# Mutations at the interface between an antibody Fv and TsaE

The target is tRNA threonylcarbamoyladenosine biosynthesis protein TsaE from the Patescibacteria group.

Target sequence: MKKILNSPIETEEFGWEFAQTLKTRQDTATIVALEGNLGSGKTTFVQAVAKALGVKEHLTSPTFVIMKPYELHDQLFKRLIHVDAYRLKHGEELTRLAWPRYANDPGNIIFIEWPEHVADILPADAKKIALTFIDEHTRGIEL

Starting Fv, numbered sequentially along each chain: VH: QVQLVQSGAEVKKPGSSVKVSCKASGGTSSNYAFSWVRQAPGQGLEWMGGILLGLDIKNYAQKFQGRVTITADESTSTAYMELSSLRSEDTAVYYCARNKENEDYFAFWGQGTLVTVSS VL: DIQMTQSPSSLSASVGDRVTITCRASQSIDGDLNWYQQKPGKAPKLLIYAVSNLYSGVPSRFSGSGSGTDFTLTISSLQPEDFATYYCQQFKRLPLTFGQGTKVEIK

This is the structural model for those sequences.
């Protein structure tokens, strides 16, 4: 599916819609892999979904710490995990940051920016979303 | 509560090196980073660099690139900062700082280490 | 590198005054900004993270606001223990950078 998001409001609306499609898995976390270049709206999309899941604090890209959990309350998931793999080269590095603990917990929903840097540890059935910069106000999103 | 304890004050000659240590106690998570921040007398705070513990991922401010080396010993929860080719303008208090686990803010700070560079 | 510019460099105010300190980033940092307080001879202390979130134990008279490039720290009713230097700090991109500081003096 391809869609054009013409404003931040449309990104928020789509983030809400996406959140409604989410389901827990039996034994492992739900993983959403976000592809796209810098400025393509990856973090903005995660912020929109996080807001829909009740995260009250401002979600920021975890540039220095790489992996940041957010506790969820009264939601399908117990935690949202935001990962920025930009500085990583292999999935093994994520393992040293305790990735298996998060990835093997079905209570977690995990969003990964720059998933291509850690593709070797991502499950084949991870949800893939590609974002593209079109112009200052417009982004493309492909599911 | 996490406490950061730094090594003691040092007096150094221009052209030499200094190595400052910072030991964390009260917590040993591998999901945190040490940063080094200095403050010259009467001046503001200046981030020098940091290390993400467990991955040996290091970043340095460009101003210090080539003169600063940041290392860590995960088994003792100790970070080190070595600054070489010292100049008088390197006279400062050197702080270590640590993020709260998985957070992008410096929740914990060492007491500071005064390094004086004079001939 | 992202440069952080604070204004004013210093100010004097009376107990009970409302104090406002501004911080401007050289490019957008979205909401990736922290505020620290430093008293003479002491290490900095975190006050506010990610623009507006009060750190544990920080009095409610401190508040933060802003987005993009322009940010504000407000002390709603200045107390004697609030004399200090205040620093903003961005965490949008490495290297991490601080503002030059704002010294608040109590009359």
């Amino acid at each position: 599916m391809k869609k054009i998001l013409n404003s931040p409001i449309e990104t928020e609306e789509f983030g809400w819609e996406f959140a409604q499609t989410l389901k827990t898995r039996q034994d492992t976390a739900t993983i959403v892999a976000l592809e796209g270049n810098l400025g393509s709206g990856k973090t903005t999309f995660v912020q929109a979904v996080a807001k829909a899941l009740g995260v009250k604090e401002h979600l920021t890209s975890p540039t220095f710490v790489i992996m940041k959990p957010y506790e969820l309350h009264d939601q399908l998931f117990k935690r949202l995990i935001h990962v920025d793999a930009y500085r990583l080269k292999h999935g093994e590095e994520l393992t040293r940051l305790a990735w298996p603990r998060y990835a093997n917990d079905p209570g977690n929903i995990i969003f990964i920016e720059w998933p291509e840097h850690v593709a070797d540890i991502l499950p084949a059935d991870a949800k893939k979303i590609a974002l593209t910069f079109i112009d200052e106000h417009t982004r493309g999103i492909e599911l | 509560q996490v406490q950061l304890v730094q090594s003691g004050a040092e007096v150094k000659k221009p052209g030499s090196s200094v190595k400052v240590s910072c030991k964390a106690s009260g917590g040993t998570s591998s999901n945190y980073a040490f940063s080094w921040v200095r403050q010259a007398p009467g001046q503001g705070l200046e981030w020098m660099g940091g290390i993400l513990l467990g991955l040996d991922i290091k970043n340095y401010a460009q101003k210090f690139q080539g003169r600063v080396t940041i290392t860590a010993d995960e088994s003792t929860s100790t970070a080190y900062m070595e600054l070489s080719s010292l100049r008088s303008e390197d006279t400062a208090v050197y702080y270590c700082a640590r993020n709260k686990e998985n957070e992008d803010y410096f929740a914990f700070w060492g007491q500071g280490t005064l390094v004086t560079v004079s001939s | 590198d992202i440069q952080m510019t604070q204004s004013p460099s210093s100010l004097s105010a009376s107990v009970g005054d409302r104090v406002t300190i501004t911080c401007r980033a050289s490019q957008s940092i979205d909401g990736d900004l922290n505020w620290y307080q430093q008293k003479p001879g002491k290490a900095p202390k975190l006050l506010i993270y990610a623009v507006s979130n009060l750190y544990s134990g920080v009095p409610s008279r401190f508040s933060g606001s802003g987005s993009g490039t322009d940010f504000t720290l407000t002390i709603s009713s200045l107390q004697p223990e609030d004399f200090a230097t205040y620093y903003c700090q961005q965490f949008k991109r490495l290297p991490l950078t601080f503002g030059q500081g704002t010294k608040v003096e109590i009359k």

All complexes described here are modelled, and the binding outcomes are predicted from them rather than measured.

## CDR-H2 and target Arg87

The first design carries heavy-chain p.Ser30Trp/p.Gly54Glu/p.Ile57Glu. Beforehand, Ser30 has no stable contact, Gly54 grazes target Arg96, and Ile57 brushes target Arg87, Leu88 and Glu93. With these mutations, predicted affinity stays about where it was, and the starting Fv remains the incumbent. Glu57 forms a salt bridge with target Arg87, Glu54 rests against target Leu97, and Trp30 finds no partner. The cost of desolvating two carboxylates may cancel these gains.

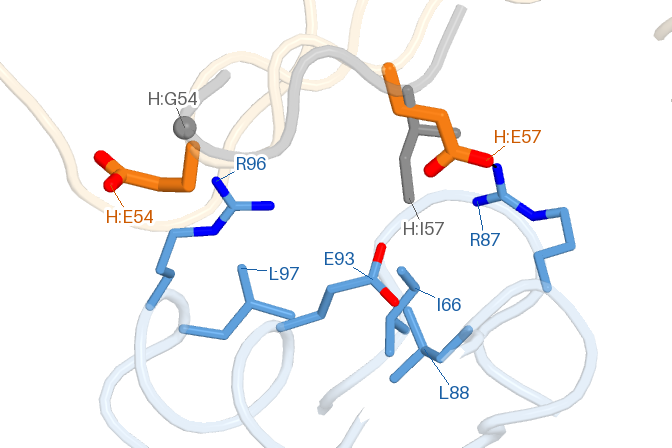
Heavy-chain p.Gly54Glu/p.Ile57Glu, with old side chains in gray, new ones in orange, and target residues including Arg87, Arg96 and Leu97 in blue. Dashes in these pictures mark polar contacts in a single prediction; the discussion ignores those that don't recur across predictions.

## The light chain, CDR-H3 and the target loop around Ser61

Light-chain p.Gly31Tyr replaces a CDR-L1 glycine that only skims target His58 and Thr60. Should this mutation be made, recognition of the target is predicted to improve, and the design becomes the incumbent. Tyr31 lies against target His58, light-chain Asp32 gains hydrogen bonds to the side chain and backbone of target Ser61, and the light-chain Phe91 backbone bonds to target Thr63. The ring probably steadies the target loop and aligns these neighbouring groups.

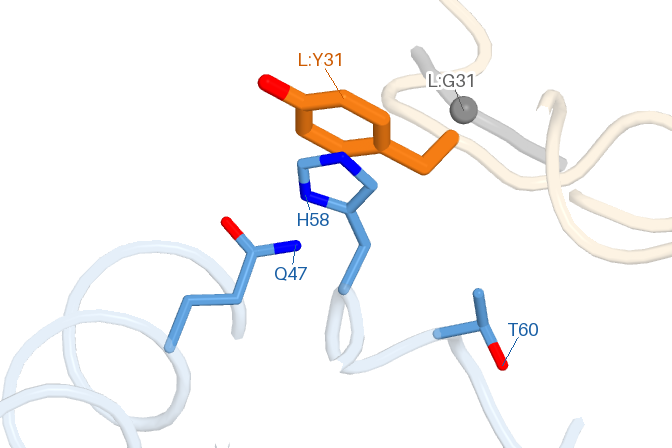
Light-chain p.Gly31Tyr with target Gln47, His58 and Thr60.

Heavy-chain p.Asn99Ser is next combined with light-chain p.Asp32Gln/p.Leu94Glu. Asn99 grazes target Val65, Asp32 contacts target Thr60 and bonds to Ser61, and Leu94 sits against target Phe64 and Arg87. The prediction is that this combination weakens binding, so it is dropped. Ser99 remains peripheral and Glu94 gains a salt bridge to target Arg87, but Gln32 loses the Ser61 bonds and heavy-chain Asn59 loses its bond to Arg87. The new charge pair apparently cannot repay the disrupted hydrogen bonding.

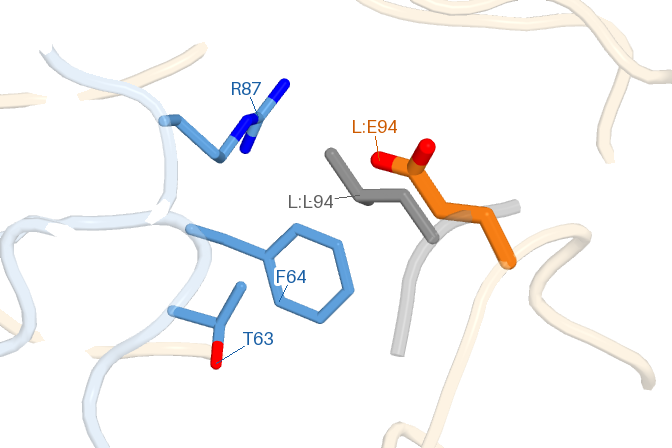
Light-chain p.Leu94Glu with target Thr63, Phe64 and Arg87.

Heavy-chain p.Asp104Asn alters a CDR-H3 aspartate that hydrogen-bonds to the backbone of target Thr63, Phe64 and Val65. The variant is predicted to perform on par with the incumbent, which is retained. Asn104 instead contacts target Thr60 and bonds to the Ser61 backbone, while the heavy-chain Asn102 backbone bonds to target Lys68. These replacements may offset the lost bonds, which include one between light-chain Asp32 and target Ser61.

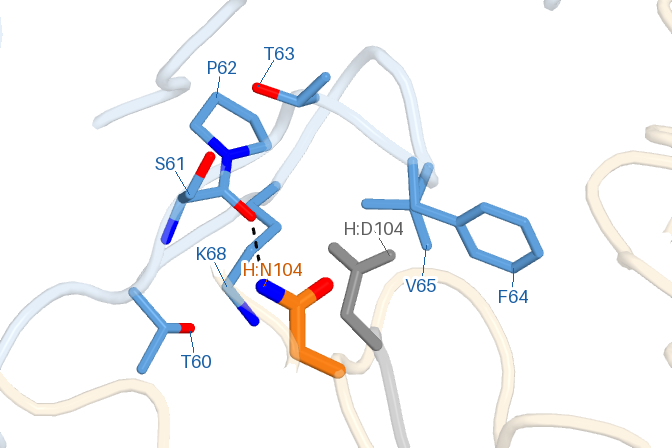
Heavy-chain p.Asp104Asn with target Thr60 through Val65 and Lys68.

## The surface around target Phe64 and Arg96

Heavy-chain p.Asn59Tyr accompanies light-chain p.Ala50Ser/p.Leu94Gln. Asn59 hydrogen-bonds to target Arg87, Ala50 skims target His58 and Thr60, and Leu94 covers target Phe64 and Arg87. With these mutations, computed affinity falls sharply, and the incumbent stands. Tyr59 meets target Phe64 and Arg87 without the hydrogen bond, Gln94 scarcely reaches either, and Ser50 has no lasting contact. Light-chain Asp32 also releases target Ser61. Losing both nonpolar cover and hydrogen bonds is the likely cause.

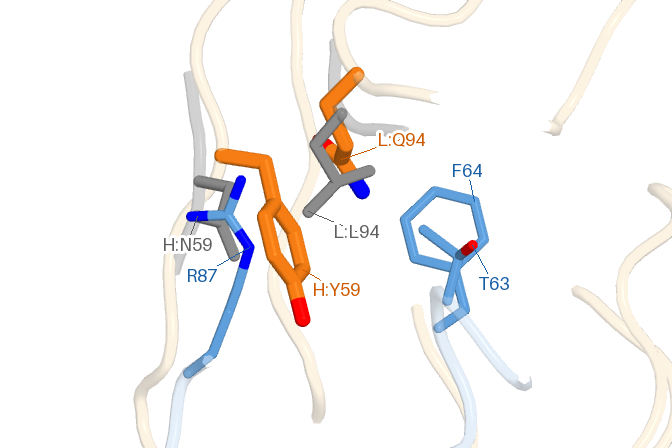
Heavy-chain p.Asn59Tyr and light-chain p.Leu94Gln with target Thr63, Phe64 and Arg87.

Heavy-chain p.Leu53Val/p.Gly54Val/p.Leu55Ile changes a stretch of CDR-H2. Leu53 has no stable partner, Gly54 grazes target Arg96, and Leu55 rests on the target's helical Glu93, Arg96 and Leu97. Should these mutations be made, recognition is expected to improve, and all three are carried forward. Val53 stays unengaged, Ile55 keeps the helix contacts, and the Val54 backbone bonds to target Arg96. Heavy-chain Asn31 and Leu52 also engage target Val65. The β-branched residues may together stiffen the loop in a complementary shape.

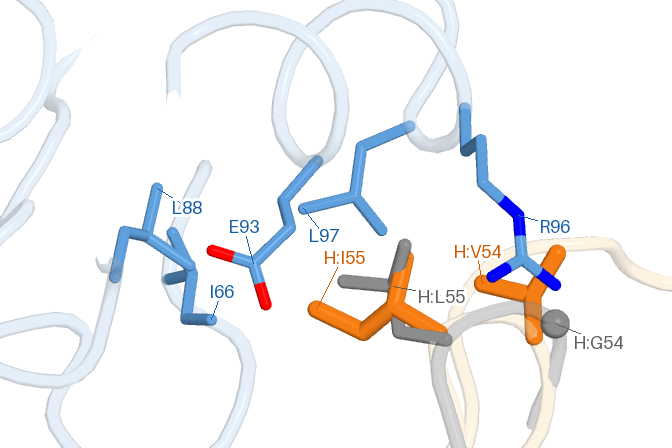
Heavy-chain p.Gly54Val/p.Leu55Ile with target residues including Glu93, Arg96 and Leu97.

Heavy-chain p.Ser30Asn is joined by light-chain p.Ser52Asp/p.Leu96Phe. Ser52 brushes target His58, while Ser30 and Leu96 make no consistent contact. The expectation is that this set strengthens binding, and it becomes the incumbent. Asp52 hydrogen-bonds to target His58, Phe96 reaches target Thr63 and Phe64, and Asn30 remains free. Heavy-chain Asn59 also meets target Phe64, and the heavy-chain Ile55 backbone bonds to target Arg96. The larger ring plausibly fills a gap while the aspartate secures the edge, although neither effect is isolated.

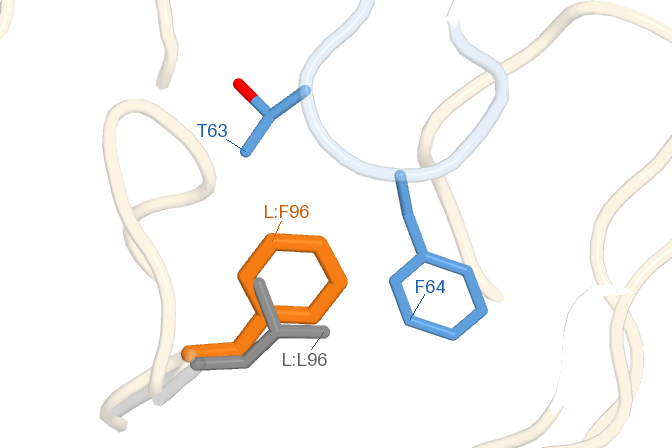
Light-chain p.Leu96Phe with target Thr63 and Phe64.

## CDR-L1 and target His58 to Ser61

Heavy-chain p.Asn59Asp/p.Glu103Asp is paired with light-chain p.Tyr31Ser. Asn59 contacts target Phe64 and bonds to Arg87, Glu103 forms a salt bridge with target Lys68, and Tyr31 leans on target His58. In the model, this variant performs far worse than the incumbent. Asp103 keeps the bridge and Ser31 still meets His58, but Asp59 hardly reaches Arg87 despite its complementary charge. Light-chain Asp32 and Asp52 lose their hydrogen bonds to the target, suggesting that both chains loosen their hold.

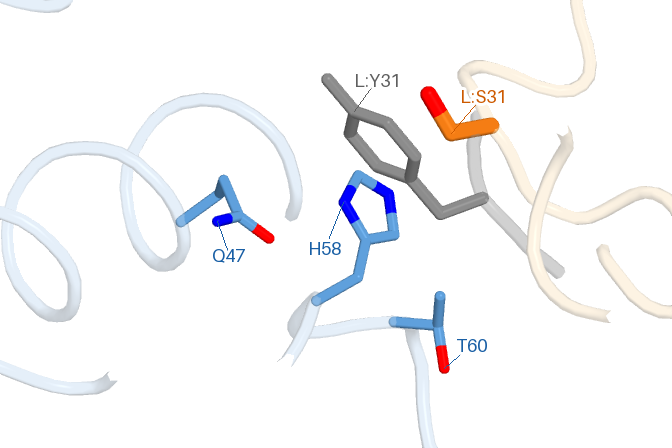
Light-chain p.Tyr31Ser with target Gln47, His58 and Thr60.

Light-chain p.Asp32Phe replaces the aspartate that touches target Thr60 and hydrogen-bonds to Ser61. With this mutation alone, predicted affinity falls steeply, and Asp32 is kept. Phe32 lies against both target residues, but its ring cannot reproduce the bonds. Heavy-chain Ile55, Asn59 and Asp104 also lose interactions, so the added bulk may displace the wider interface.

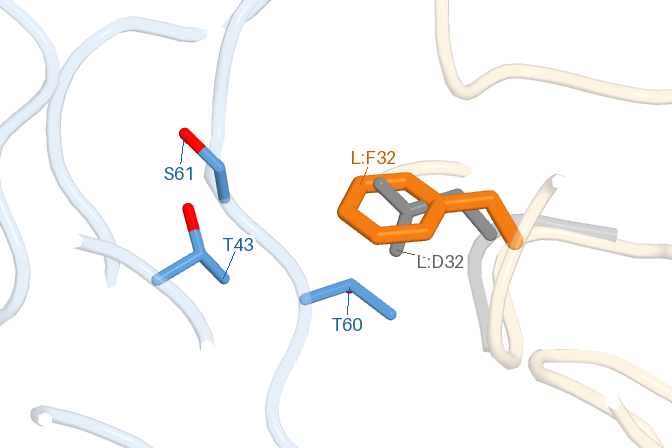
Light-chain p.Asp32Phe with target Thr43, Thr60 and Ser61.

## CDR-H2 and CDR-L3 at target Phe64

Heavy-chain p.Asn31Pro/p.Asn59Ile comes with light-chain p.Phe96Tyr. Asn31 bonds to the target Val65 backbone and touches Leu97, Asn59 engages target Phe64 and Arg87, and Phe96 covers target Thr63 and Phe64. Should these mutations be made, recognition is predicted to deteriorate, so none is kept. Pro31 and Ile59 retain contact but lose their hydrogen bonds, and Tyr96 only grazes Phe64. Heavy-chain Asp104 also loses its bonds to target Thr63 and Phe64. Removing the amides probably contributes, and the added hydroxyl may fit poorly.

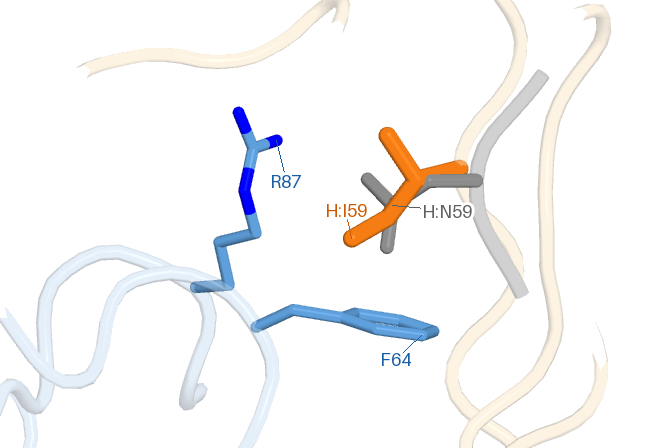
Heavy-chain p.Asn59Ile with target Phe64 and Arg87.

Light-chain p.Tyr31Arg/p.Ala50Phe/p.Leu94Trp spans all three light-chain CDRs. Tyr31 rests on target His58, Ala50 skims target His58 and Thr60, and Leu94 fits against target Thr63, Phe64 and Arg87. The prediction is that these mutations greatly weaken binding, leaving the incumbent in place. Arg31 bonds to His58, Phe50 meets Thr60, and Trp94 keeps Phe64 and Arg87. However, heavy-chain Asp104 loses its bonds to target Thr63 and Phe64, perhaps because the larger residues push that loop out of position.

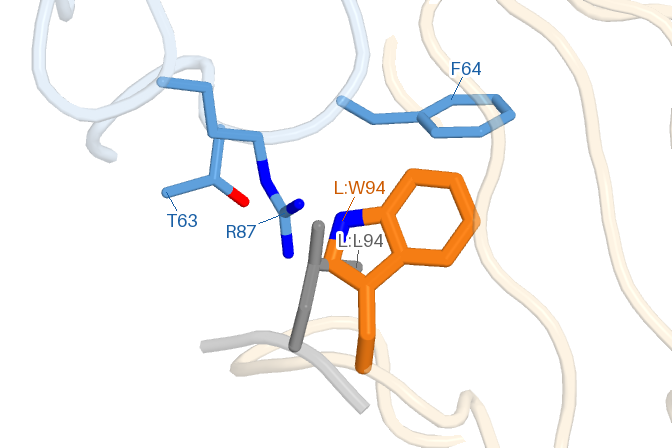
Light-chain p.Leu94Trp with target Thr63, Phe64 and Arg87.

Heavy-chain p.Gly50Pro changes a glycine in marginal contact with target Phe64. The variant is predicted to perform far worse than the incumbent and is discarded. Pro50 presses against Phe64, but heavy-chain Asn59 loses that contact, and hydrogen bonds from heavy-chain Ile55 to target Arg96 and heavy-chain Asp104 to target Thr63 disappear. Proline probably distorts the backbone or occupies space that Phe64 needs.

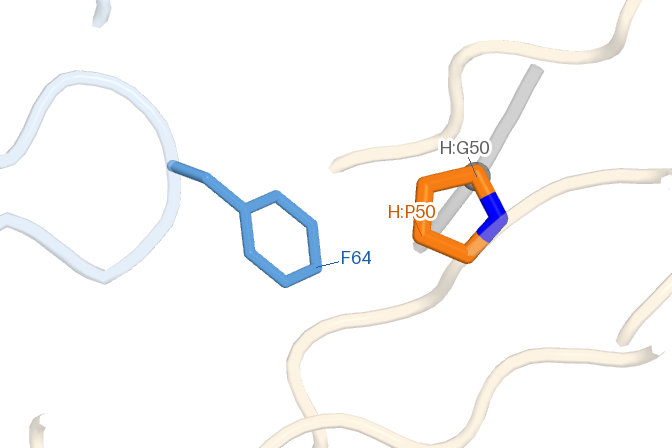
Heavy-chain p.Gly50Pro with target Phe64.

Light-chain p.Tyr31Arg/p.Asp52Ser/p.Leu94Phe alters two partners of target His58 and the leucine against target Thr63, Phe64 and Arg87. With these mutations, modelled affinity falls markedly, and the incumbent stays. Arg31 and Phe94 keep their predecessors' partners, but Ser52 disengages from His58 and light-chain Asp32 loses its bond to the target Ser61 backbone. The missing bonds may contribute, although the contacts do not fully explain so large a drop.

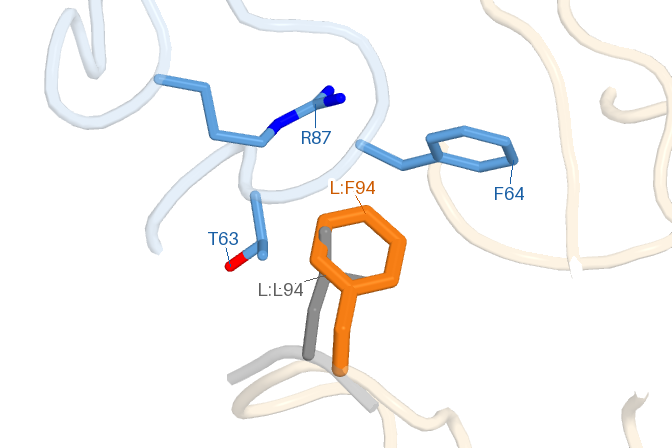
Light-chain p.Leu94Phe with target Thr63, Phe64 and Arg87.

## CDR-H3 and the target strand at Pro69

Heavy-chain p.Asn102Gly removes a side chain that lies against target Pro69. Should this mutation be made, recognition is expected to deteriorate, so Asn102 remains. Gly102 only brushes target Val65, Met67 and Lys68, and the heavy-chain Ile55 backbone releases target Arg96. Lost packing and a more flexible loop are plausible causes.

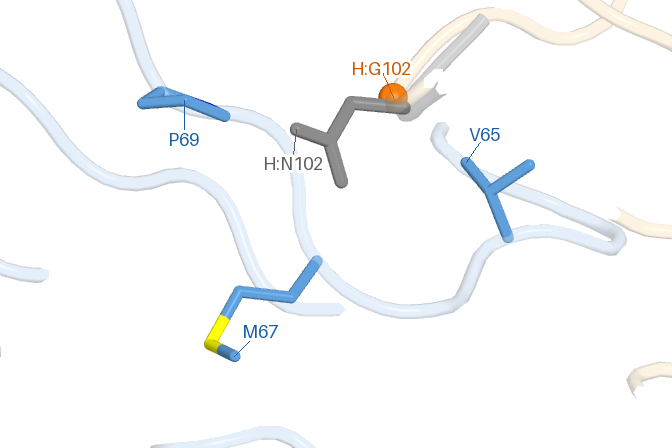
Heavy-chain p.Asn102Gly with target Val65, Met67 and Pro69.

## The whole interface

The best design combines heavy-chain p.Ser30Asn/p.Leu53Val/p.Gly54Val/p.Leu55Ile with light-chain p.Gly31Tyr/p.Ser52Asp/p.Leu96Phe. It is predicted to bind far better than the starting Fv, and its interface is modelled with confidence.

Final Fv: VH: QVQLVQSGAEVKKPGSSVKVSCKASGGTSNNYAFSWVRQAPGQGLEWMGGILVVIDIKNYAQKFQGRVTITADESTSTAYMELSSLRSEDTAVYYCARNKENEDYFAFWGQGTLVTVSS VL: DIQMTQSPSSLSASVGDRVTITCRASQSIDYDLNWYQQKPGKAPKLLIYAVDNLYSGVPSRFSGSGSGTDFTLTISSLQPEDFATYYCQQFKRLPFTFGQGTKVEIK

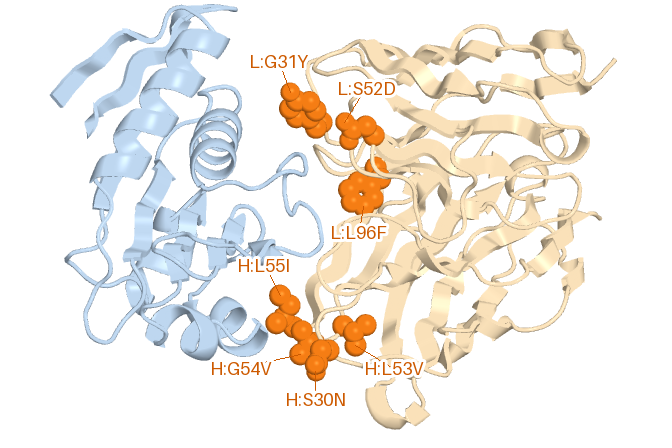
The final complex, with the target in pale blue, the binder in pale orange, and side chains that differ from the start as orange spheres.

The predictions favor a binder that holds the target loop from His58 to Val65 through both hydrogen bonds and close packing. Short polar side chains supply the bonds: light-chain Asp32 to target Ser61, light-chain Asp52 to target His58, and heavy-chain Asp104 to the loop backbone, with asparagine also tolerated at 104. Light-chain Tyr31 suits target His58, while light-chain Leu94 and Phe96 give target Phe64 a nonpolar seat.

Around this loop, the favored design places β-branched heavy-chain Val54 and Ile55 against the target helix at Leu97. Heavy-chain Asn59, Asn102 and Glu103 meet target Arg87, Pro69 and Lys68, respectively. Among the retained mutations, only light-chain Tyr31 is tested alone; the others are supported as groups.

The predictions argue against an aromatic ring at light-chain 32, proline at heavy-chain 50 and glycine at heavy-chain 102. Every design replacing heavy-chain Asn59 or light-chain Leu94 also fares worse, though always alongside other mutations. An added salt bridge or larger side chain is not favored when it comes at the expense of the hydrogen bonds to the target loop.